Q: The target is a PLAT domain-containing protein: MGTRVNDHHLLFFFALILSSAIVAQSDDCVYTVYVRTGWIMKAGTDSIISLTLYSEDGDYMEISNLETWGGLMEDGHDYFERTNLDIFSGRGRCLKTAVCAMNLTSDGSGPHHGWYCDNVEVTSTGAHISCAQKQFSVGQWIALDSPPYELTAIRNECPSDLKNHRKDQQQQQIPSDLGHLTDT

The starting binder is a nanobody: EVQVVESGGGLVQPGGSLRLSCAASGFTLSDSRYLMGWYRQAPGNQHERVAIIAGSGTTYYPDSVKGRFTISRDNAKNTGYLQMNSLKSEDTAVYYCATRNGPGFLYKVDYWGQGTQVTVSS

Predicted structure:
């Protein structure tokens, strides 16, 4: 990479033409996230939606607020409304392997907290990794008042050892009759 | 380590009130990555969700307790509460505080307290 010696230096050329970046070397990648809200009555939400993306080795990239991180719709757009396809794009640290798992979470805030998410699609690219795409079917409520009564949807489709994706972790002091929060 | 501990159960007459407490440690109740709730189980019955509060403060109640029970929290004390008013004999149960982690995890983890007995009897 000859840092600044010659005119044919590839690095300067890329920096100028690609209008890159503020920060080069923390392995920045560009992620584009497509989120489809379902068509079911009241599927839309006013809550803050976060997304964490994982690669095969447990390496991760966290987006604490999709809308502020990379919302691409016009000013005044109502994100995560019924039937929307919302598009987000932003920079994040590169993962060593392709995205294969996610944690999708609503914070439950606002007057209409419940959300029915159909799917999430992620594309990623960077100087040091191949362009990649992954789609996650969600197909569930993310809501306190609709089954499964959870604000988090986890999708783990990584090909890695299933032992590293333990089904659940429980406190040592759990009452024998109550193993989960999900039943009524 | 994540831990929740209930207190405040006891014997009360029908129509009375009790306030249960849930002291949390190892996580912050206002953290949007955690869900906290109250569950109950009477002998011979399955457990029932009676109140949920998200880190944002959003709450949920089933119809069986809506209007009578109120979940809340004191963020400074990292403690959740269940205010139970207009108690009925059918509210007699062991009450459990429980929490579930949320964002940033690839697996579900539930943490339960030891339970506190509430008995509504004349």
């Amino acid at each position: 990479m000859g840092t600044r010696v010659n005119d044919h230096h590839l690095l300067f050329f890329f920096a100028l033409i690609l209008s890159s970046a503020i920060v080069a070397q923390s392995d920045d990648c560009v992620y584009t996230v497509y989120v489809r809200t379902g068509w079911i009555m009241k599927a839309g939400t006013d809550s803050i939606i976060s997304l964490t993306l994982y690669s095969e080795d447990g390496d991760y990239m966290e987006i604490s607020n999709l809308e502020t991180w990379g919302g691409l719709m016009e000013d005044g757009h109502d994100y995560f409304e019924r039937t929307n396809l919302d598009i987000f794009s932003g920079r994040g640290r590169c993962l060593k392997t392709a995205v294969c798992a996610m944690n999708l979470t609503s914070d439950g805030s606002g007057p209409h907290h419940g959300w029915y998410c159909d799917n999430v699609e992620v594309t990623s690219t960077g100087a040091h990794i191949s362009c990649a795409q992954k789609q996650f079917s969600v197909g569930q409520w993310i809501a306190l008042d609709s089954p499964p009564y959870e604000l988090t949807a986890i999708r783990n489709e990584c090909p890695s050892d299933l032992k590293n994706h333990r089904k659940d972790q429980q406190q040592q002091q759990i009452p024998s009759d109550l193993g989960h929060l999900t039943d009524t | 380590e994540v831990q929740v501990v209930e207190s405040g159960g006891g014997l009360v007459q029908p129509g009375g009130s009790l306030r249960l407490s849930c002291a949390a440690s190892g996580f912050t109740l206002s953290d949007s990555r955690y869900l906290m709730g109250w569950y109950r189980q009477a002998p011979g019955n399955q457990h029932e969700r009676v109140a949920i509060i998200a880190g944002s403060g959003t709450t949920y109640y089933p119809d069986s307790v809506k209007g009578r029970f109120t979940i809340s929290r004191d963020n400074a004390k990292n403690t959740g509460y269940l205010q139970m008013n207009s108690l009925k004999s059918e509210d007699t149960a062991v009450y459990y505080c429980a929490t579930r982690n949320g964002p940033g995890f690839l697996y579900k983890v539930d943490y339960w307290g030891q339970g506190t007995q509430v008995t509504v009897s004349s």

Where do they meet?

A: The structures and binding changes all come from a prediction model, not from lab measurements. Numbering runs sequentially along each chain. The nanobody's CDR3 loop lies against target strands bearing Y54, N103 and T105, while CDR2 meets target loops around D107 and L144.

Q: What does G102→I do in CDR3?

A: The mutant scores about level with the start. Isoleucine trades glycine's backbone hydrogen bond to target N103 for packing against target T152. The binder shifts, gaining and losing contacts elsewhere, and the start remains the running best.

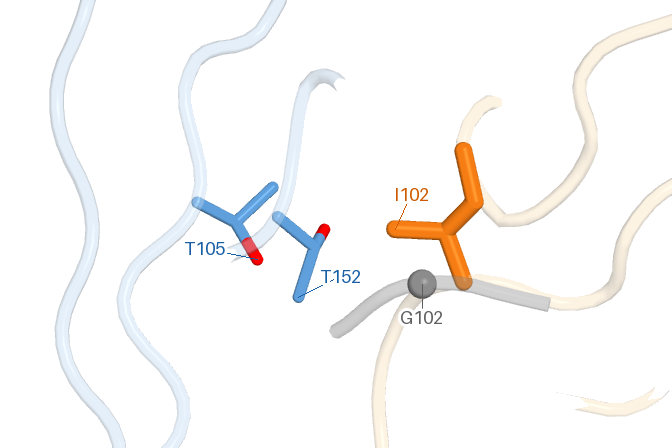
G102→I near target T105 and T152, with the old residue gray, the new one orange and target residues blue. Only one of the repeated predictions is pictured each time, with dashes for its possible hydrogen bonds; some don't hold up in repeat predictions, and the text doesn't count them.

Q: And L106→Y, further along that loop?

A: Predicted binding is much the same. Tyrosine keeps leucine's contact with target Y54 and reaches target G58 and L162, while binder W112 loses target L181. Leucine stays.

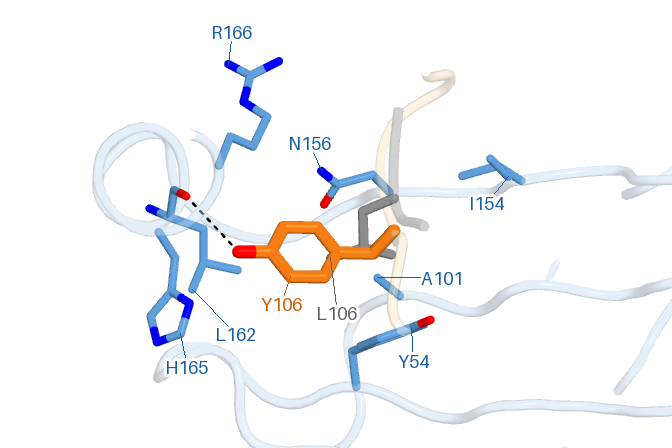
L106→Y among target Y54, I154 and L162.

Q: What about A54→D in CDR2 with T99→R in CDR3?

A: This mutant is far less likely to bind, by the model, and cannot be placed reliably. Binder A54 only grazes target D107, L144 and L151, and T99 has no stable partner. An aspartate may be unwelcome beside that acidic and oily patch, but either substitution could be responsible.

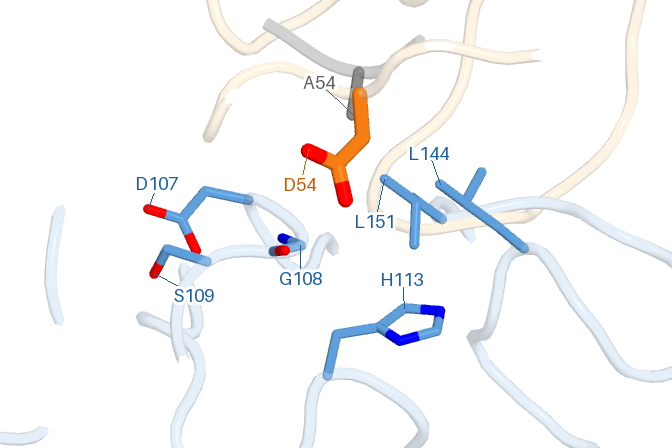
A54→D laid onto the earlier pose, near target D107, L144 and L151.

Q: How does V109→K in CDR3 fare?

A: It underperforms in silico. Neither side chain holds a target contact, so there is no direct explanation. The binder shifts, however, and framework residues Y39, H47 and W112 lose target L181, L178 and I174, respectively.

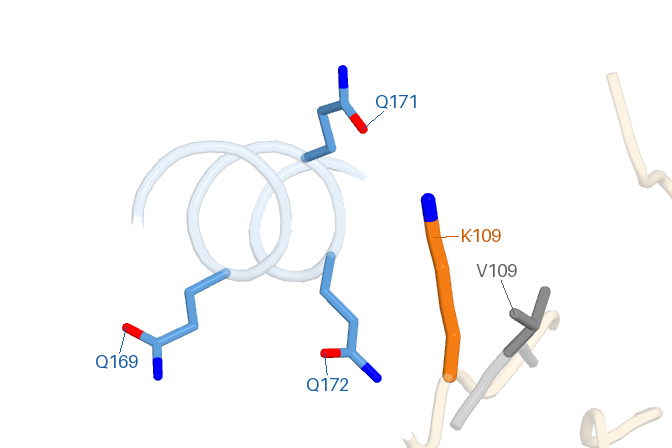
V109→K with target Q169, Q171 and Q172.

Q: What about Y60→H in CDR2 with P103→R in CDR3?

A: The pair scores above the start and becomes the running best. Tyrosine rests on target L144 and D145; histidine keeps L144 and hydrogen-bonds to target H113. Arginine retains proline's contact with target T105, adds target S50 and forms a salt bridge with target E62. This mutant alone cannot divide the credit.

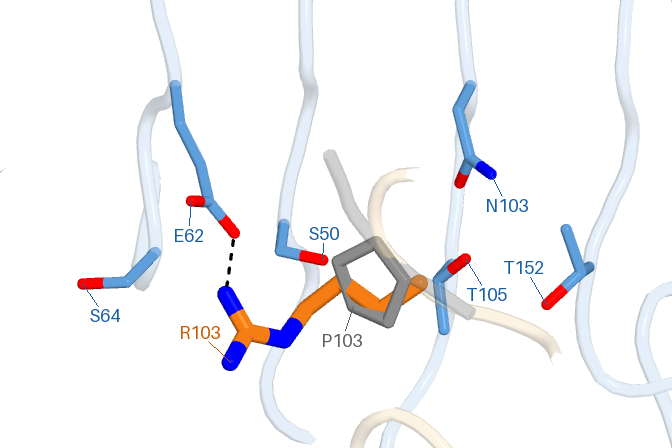
P103→R near target S50, E62 and T105.

Q: And T58→Y in CDR2 with R103→T and Y111→A in CDR3?

A: That is a far poorer predicted binder, with no dependable placement. It replaces T58, which hydrogen-bonds to the backbone of target G108, and the arginine that pairs with target E62. Either loss could matter, and Y111 cannot be excluded despite having no regular target contact.

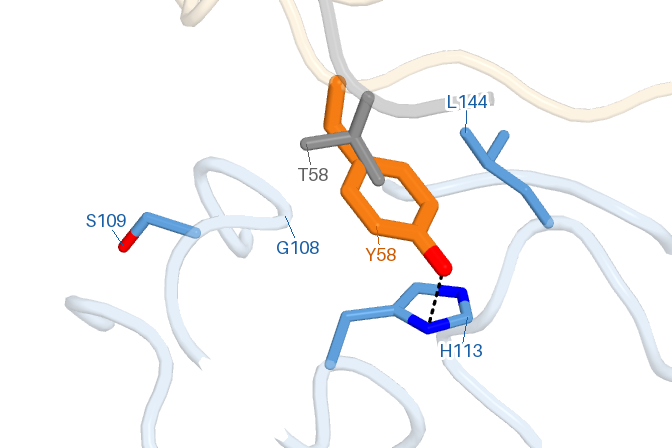
T58→Y near target G108, S109, H113 and L144.

Q: What happens with H60→V?

A: It outperforms the running best in silico and is carried forward. Valine gives up the hydrogen bond to target H113 and sits against target L144 and D145, while binder S56 regains target S109. Nonpolar packing beside that leucine may be worth more than the polar bond.

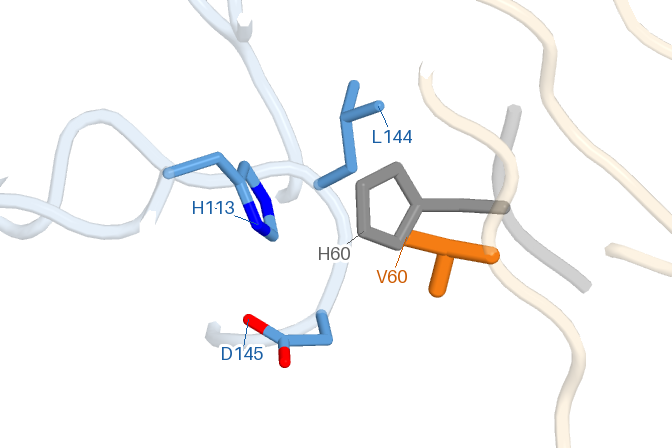
H60→V beside target H113, L144 and D145.

Q: What about G104→P, F105→L and Y107→F, all in CDR3?

A: Together they score far below the running best. Proline adds packing on target T52 and E62, leucine makes backbone bonds to target Y54 and N103, and phenylalanine reaches target R166. Yet binder G102 loses its bond to target N103, and R103 loses target E62 and T105. The new contacts seem to come at their neighbours' expense.

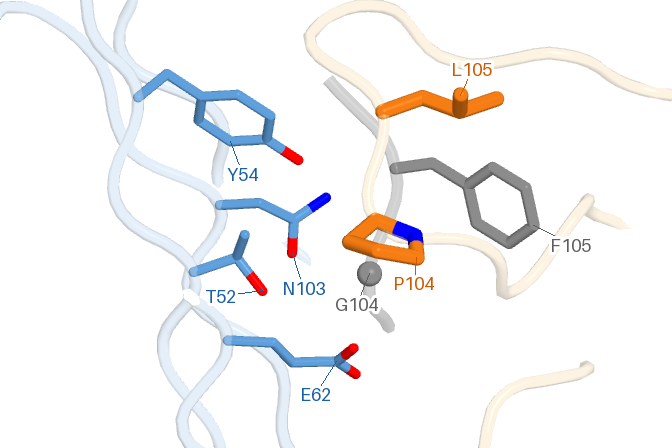
F105→L and G104→P near target T52, Y54, E62 and N103, with the old binder laid onto the new pose.

Q: And V109→I?

A: The model sees little difference. Valine has no lasting target contact and isoleucine merely brushes target Q171, so the extra carbon seems to add little. Valine stays.

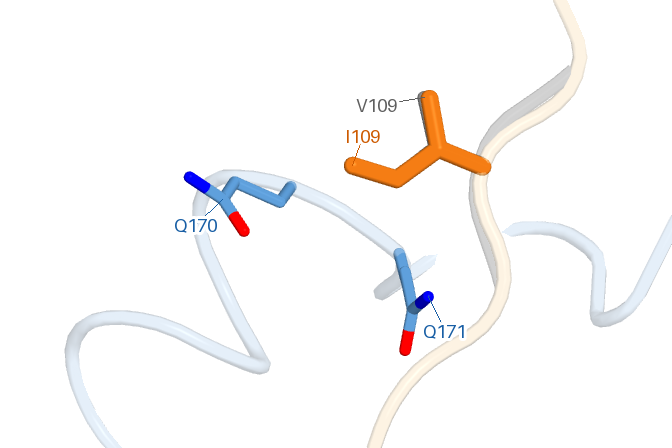
V109→I near target Q170 and Q171, with the old binder laid onto the new pose.

Q: How about G102→L, Y107→K and K108→P in CDR3?

A: They roughly tie with the running best and are not kept. Leucine retains the backbone bond to target N103, adds others to target T105 and T152, and touches target L151. Lysine, like tyrosine, only skims target I154. Proline packs there but forfeits K108's salt bridge with target E150, so gains and losses may cancel.

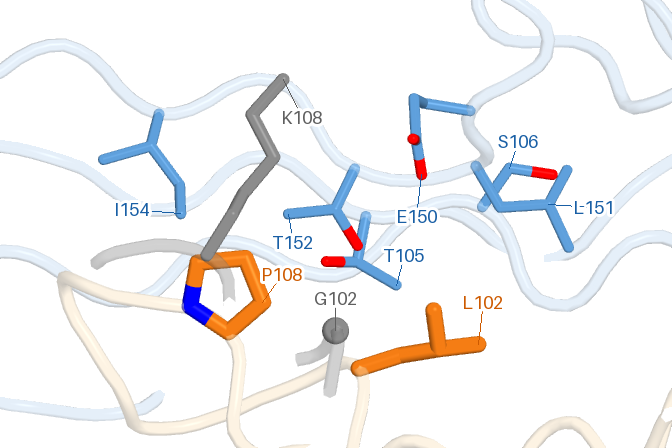
G102→L and K108→P with target T105, E150, L151, T152 and I154.

Q: What does R103→P do alone?

A: It makes a far poorer predicted binder. Proline still touches target T105, but the salt bridge to target E62 disappears and the binder shifts. Arginine's charge, reach or freer backbone may all count, and it probably contributes to the earlier gain alongside Y60→H.

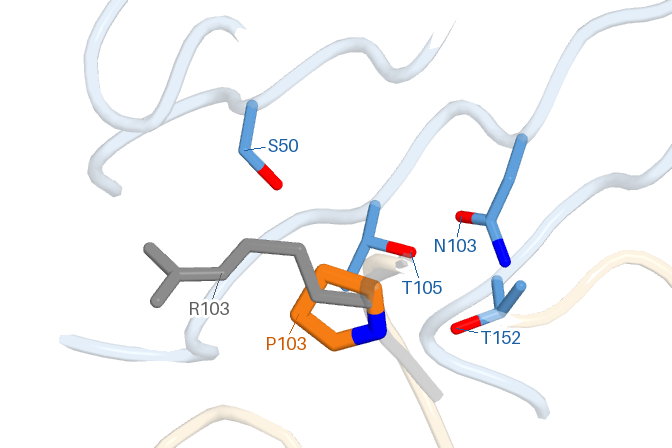
R103→P near target S50, N103 and T105, with the old binder laid onto the new pose.

Q: And S56→V and V60→W in CDR2, with G102→L?

A: This mutant is more likely to bind, by the model, and becomes the running best. V56 swaps serine's hydrogen bond to the backbone of target D107 for packing, and W60 covers target L144 and D145 as valine does. L102 again bonds through its backbone to target N103, T105 and T152, and lies against target T105 and L151. Added nonpolar surface may help, though no single substitution can take the credit.

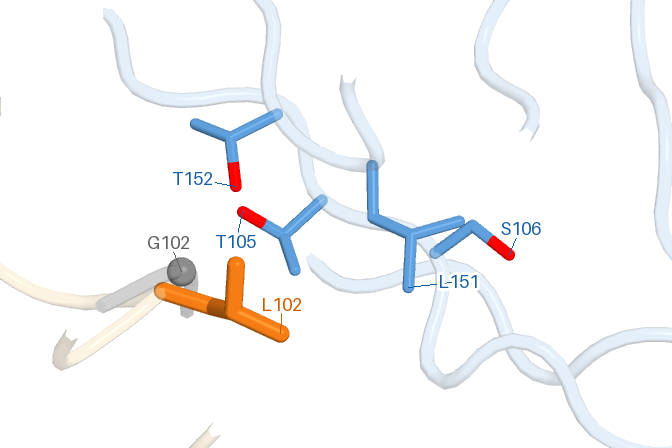
G102→L beside target T105, S106, L151 and T152.

Q: What about D110→Y in CDR3?

A: It performs about equally in silico. Aspartate has no consistent target partner, and tyrosine scarcely reaches target E150, suggesting a peripheral position. Aspartate stays.

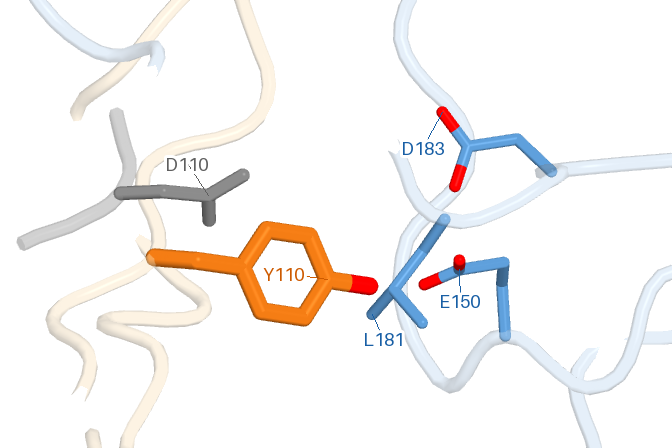
D110→Y with target E150, L181 and D183.

Q: And N101→G, R103→P and G104→D in CDR3?

A: The mutant scores far below the running best. Position 101 has no firm contact either way, and proline loses target T105. Aspartate forms a salt bridge with target R166 in place of glycine's backbone bond to target Y54. Binder L102 also loses its bond to target N103, suggesting the loop is slipping off the strands.

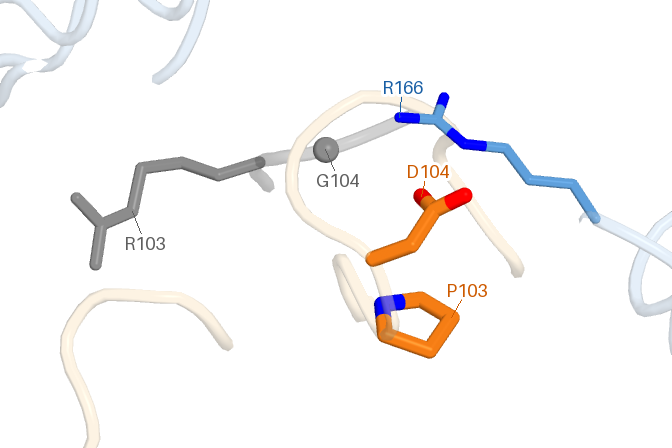
R103→P and G104→D with target R166, the old binder laid onto the new pose.

Q: What comes of V56→G, L102→R and R103→P?

A: Binding is far less likely, by the model. Glycine replaces valine's packing with a backbone bond to target D107, but positions 102 and 103 both lose their hold on the target. Since R103→P is damaging alone, the cost of arginine at 102 is unclear.

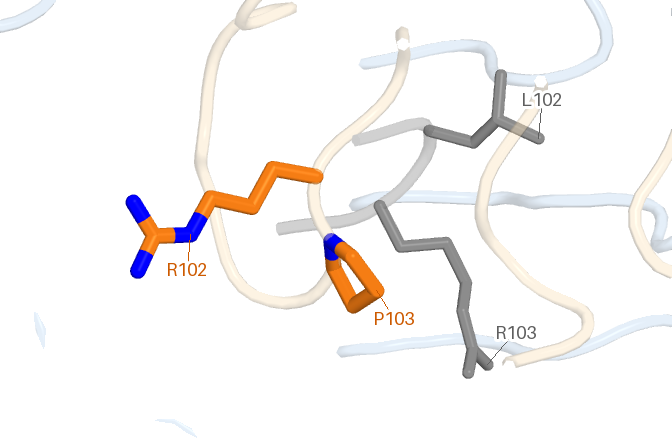
L102→R and R103→P, with the old binder laid onto the new pose.

Q: How does F105→Y in CDR3 compare?

A: It scores about the same and is not kept. The backbone bond to target N103 survives, the one to target Y54 goes, and framework R49 gains a bond to the backbone of target L144. This position works through its backbone, which may explain why an added hydroxyl matters little.

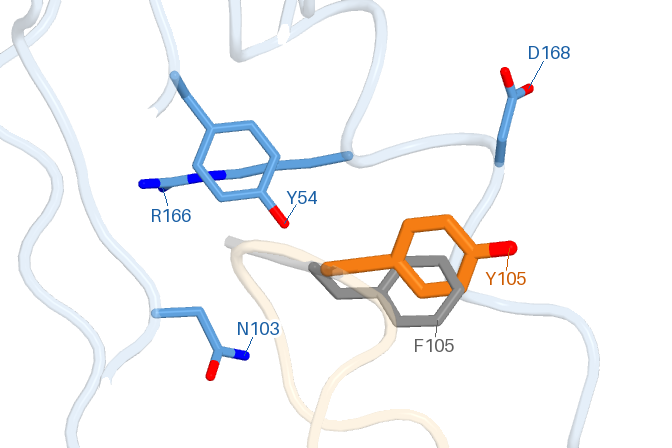
F105→Y near target Y54, N103, R166 and D168.

Q: And L102→S with R103→P?

A: The pair underperforms badly in silico. Serine keeps the backbone bond to target N103 and touches target T152, but loses leucine's other bonds and its packing on target T105 and L151. Proline only grazes target N103 and T105. That fits the other R103→P mutants, leaving serine's share uncertain.

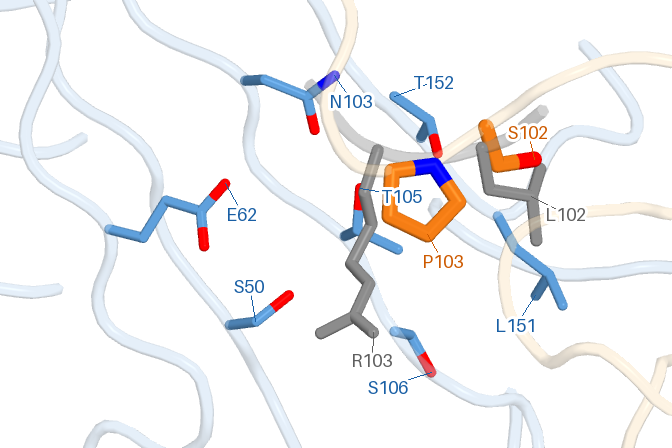
L102→S and R103→P near target N103, T105, L151 and T152.

Q: Which design is best overall?

A: The one carrying S56→V, Y60→W, G102→L and P103→R, a far better predicted binder than the start, with a confidently modelled interface: EVQVVESGGGLVQPGGSLRLSCAASGFTLSDSRYLMGWYRQAPGNQHERVAIIAGVGTTWYPDSVKGRFTISRDNAKNTGYLQMNSLKSEDTAVYYCATRNLRGFLYKVDYWGQGTQVTVSS

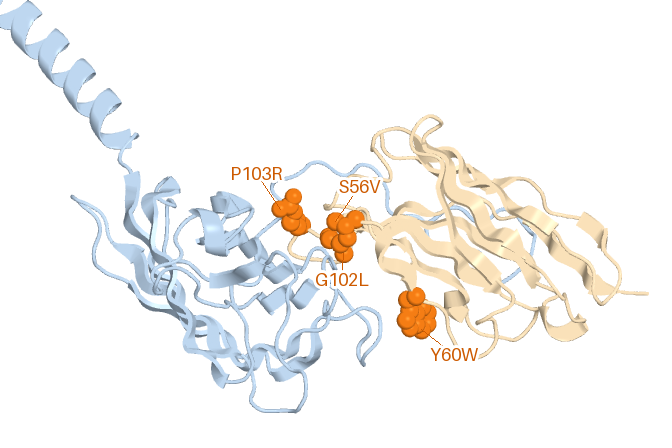
The final complex, with the target pale blue, the binder pale orange and side chains that differ from the start as orange spheres.

Q: What does this target want from a binder?

A: The predictions favor a CDR3 whose backbone at 102, 104 and 105 hydrogen-bonds to the strands around target Y54, N103 and T105. Arginine at 103 has the clearest support, although its salt bridge to target E62 is absent from the final model, so charge pairing may not be the whole reason. Binder R100 and K108 supply positive charge for target E150.

They also favor hydrophobic side chains at 60 against target L144 and, at least in combination, valine at 56 against target D107 and S109 and leucine at 102 against target L151. Tyrosine at 105, 106 or 110 brings no clear gain. They disfavor proline at 103 and lysine at 109, and suggest caution in replacing binder A54, T58 or G104, though those warnings come only from combined substitutions.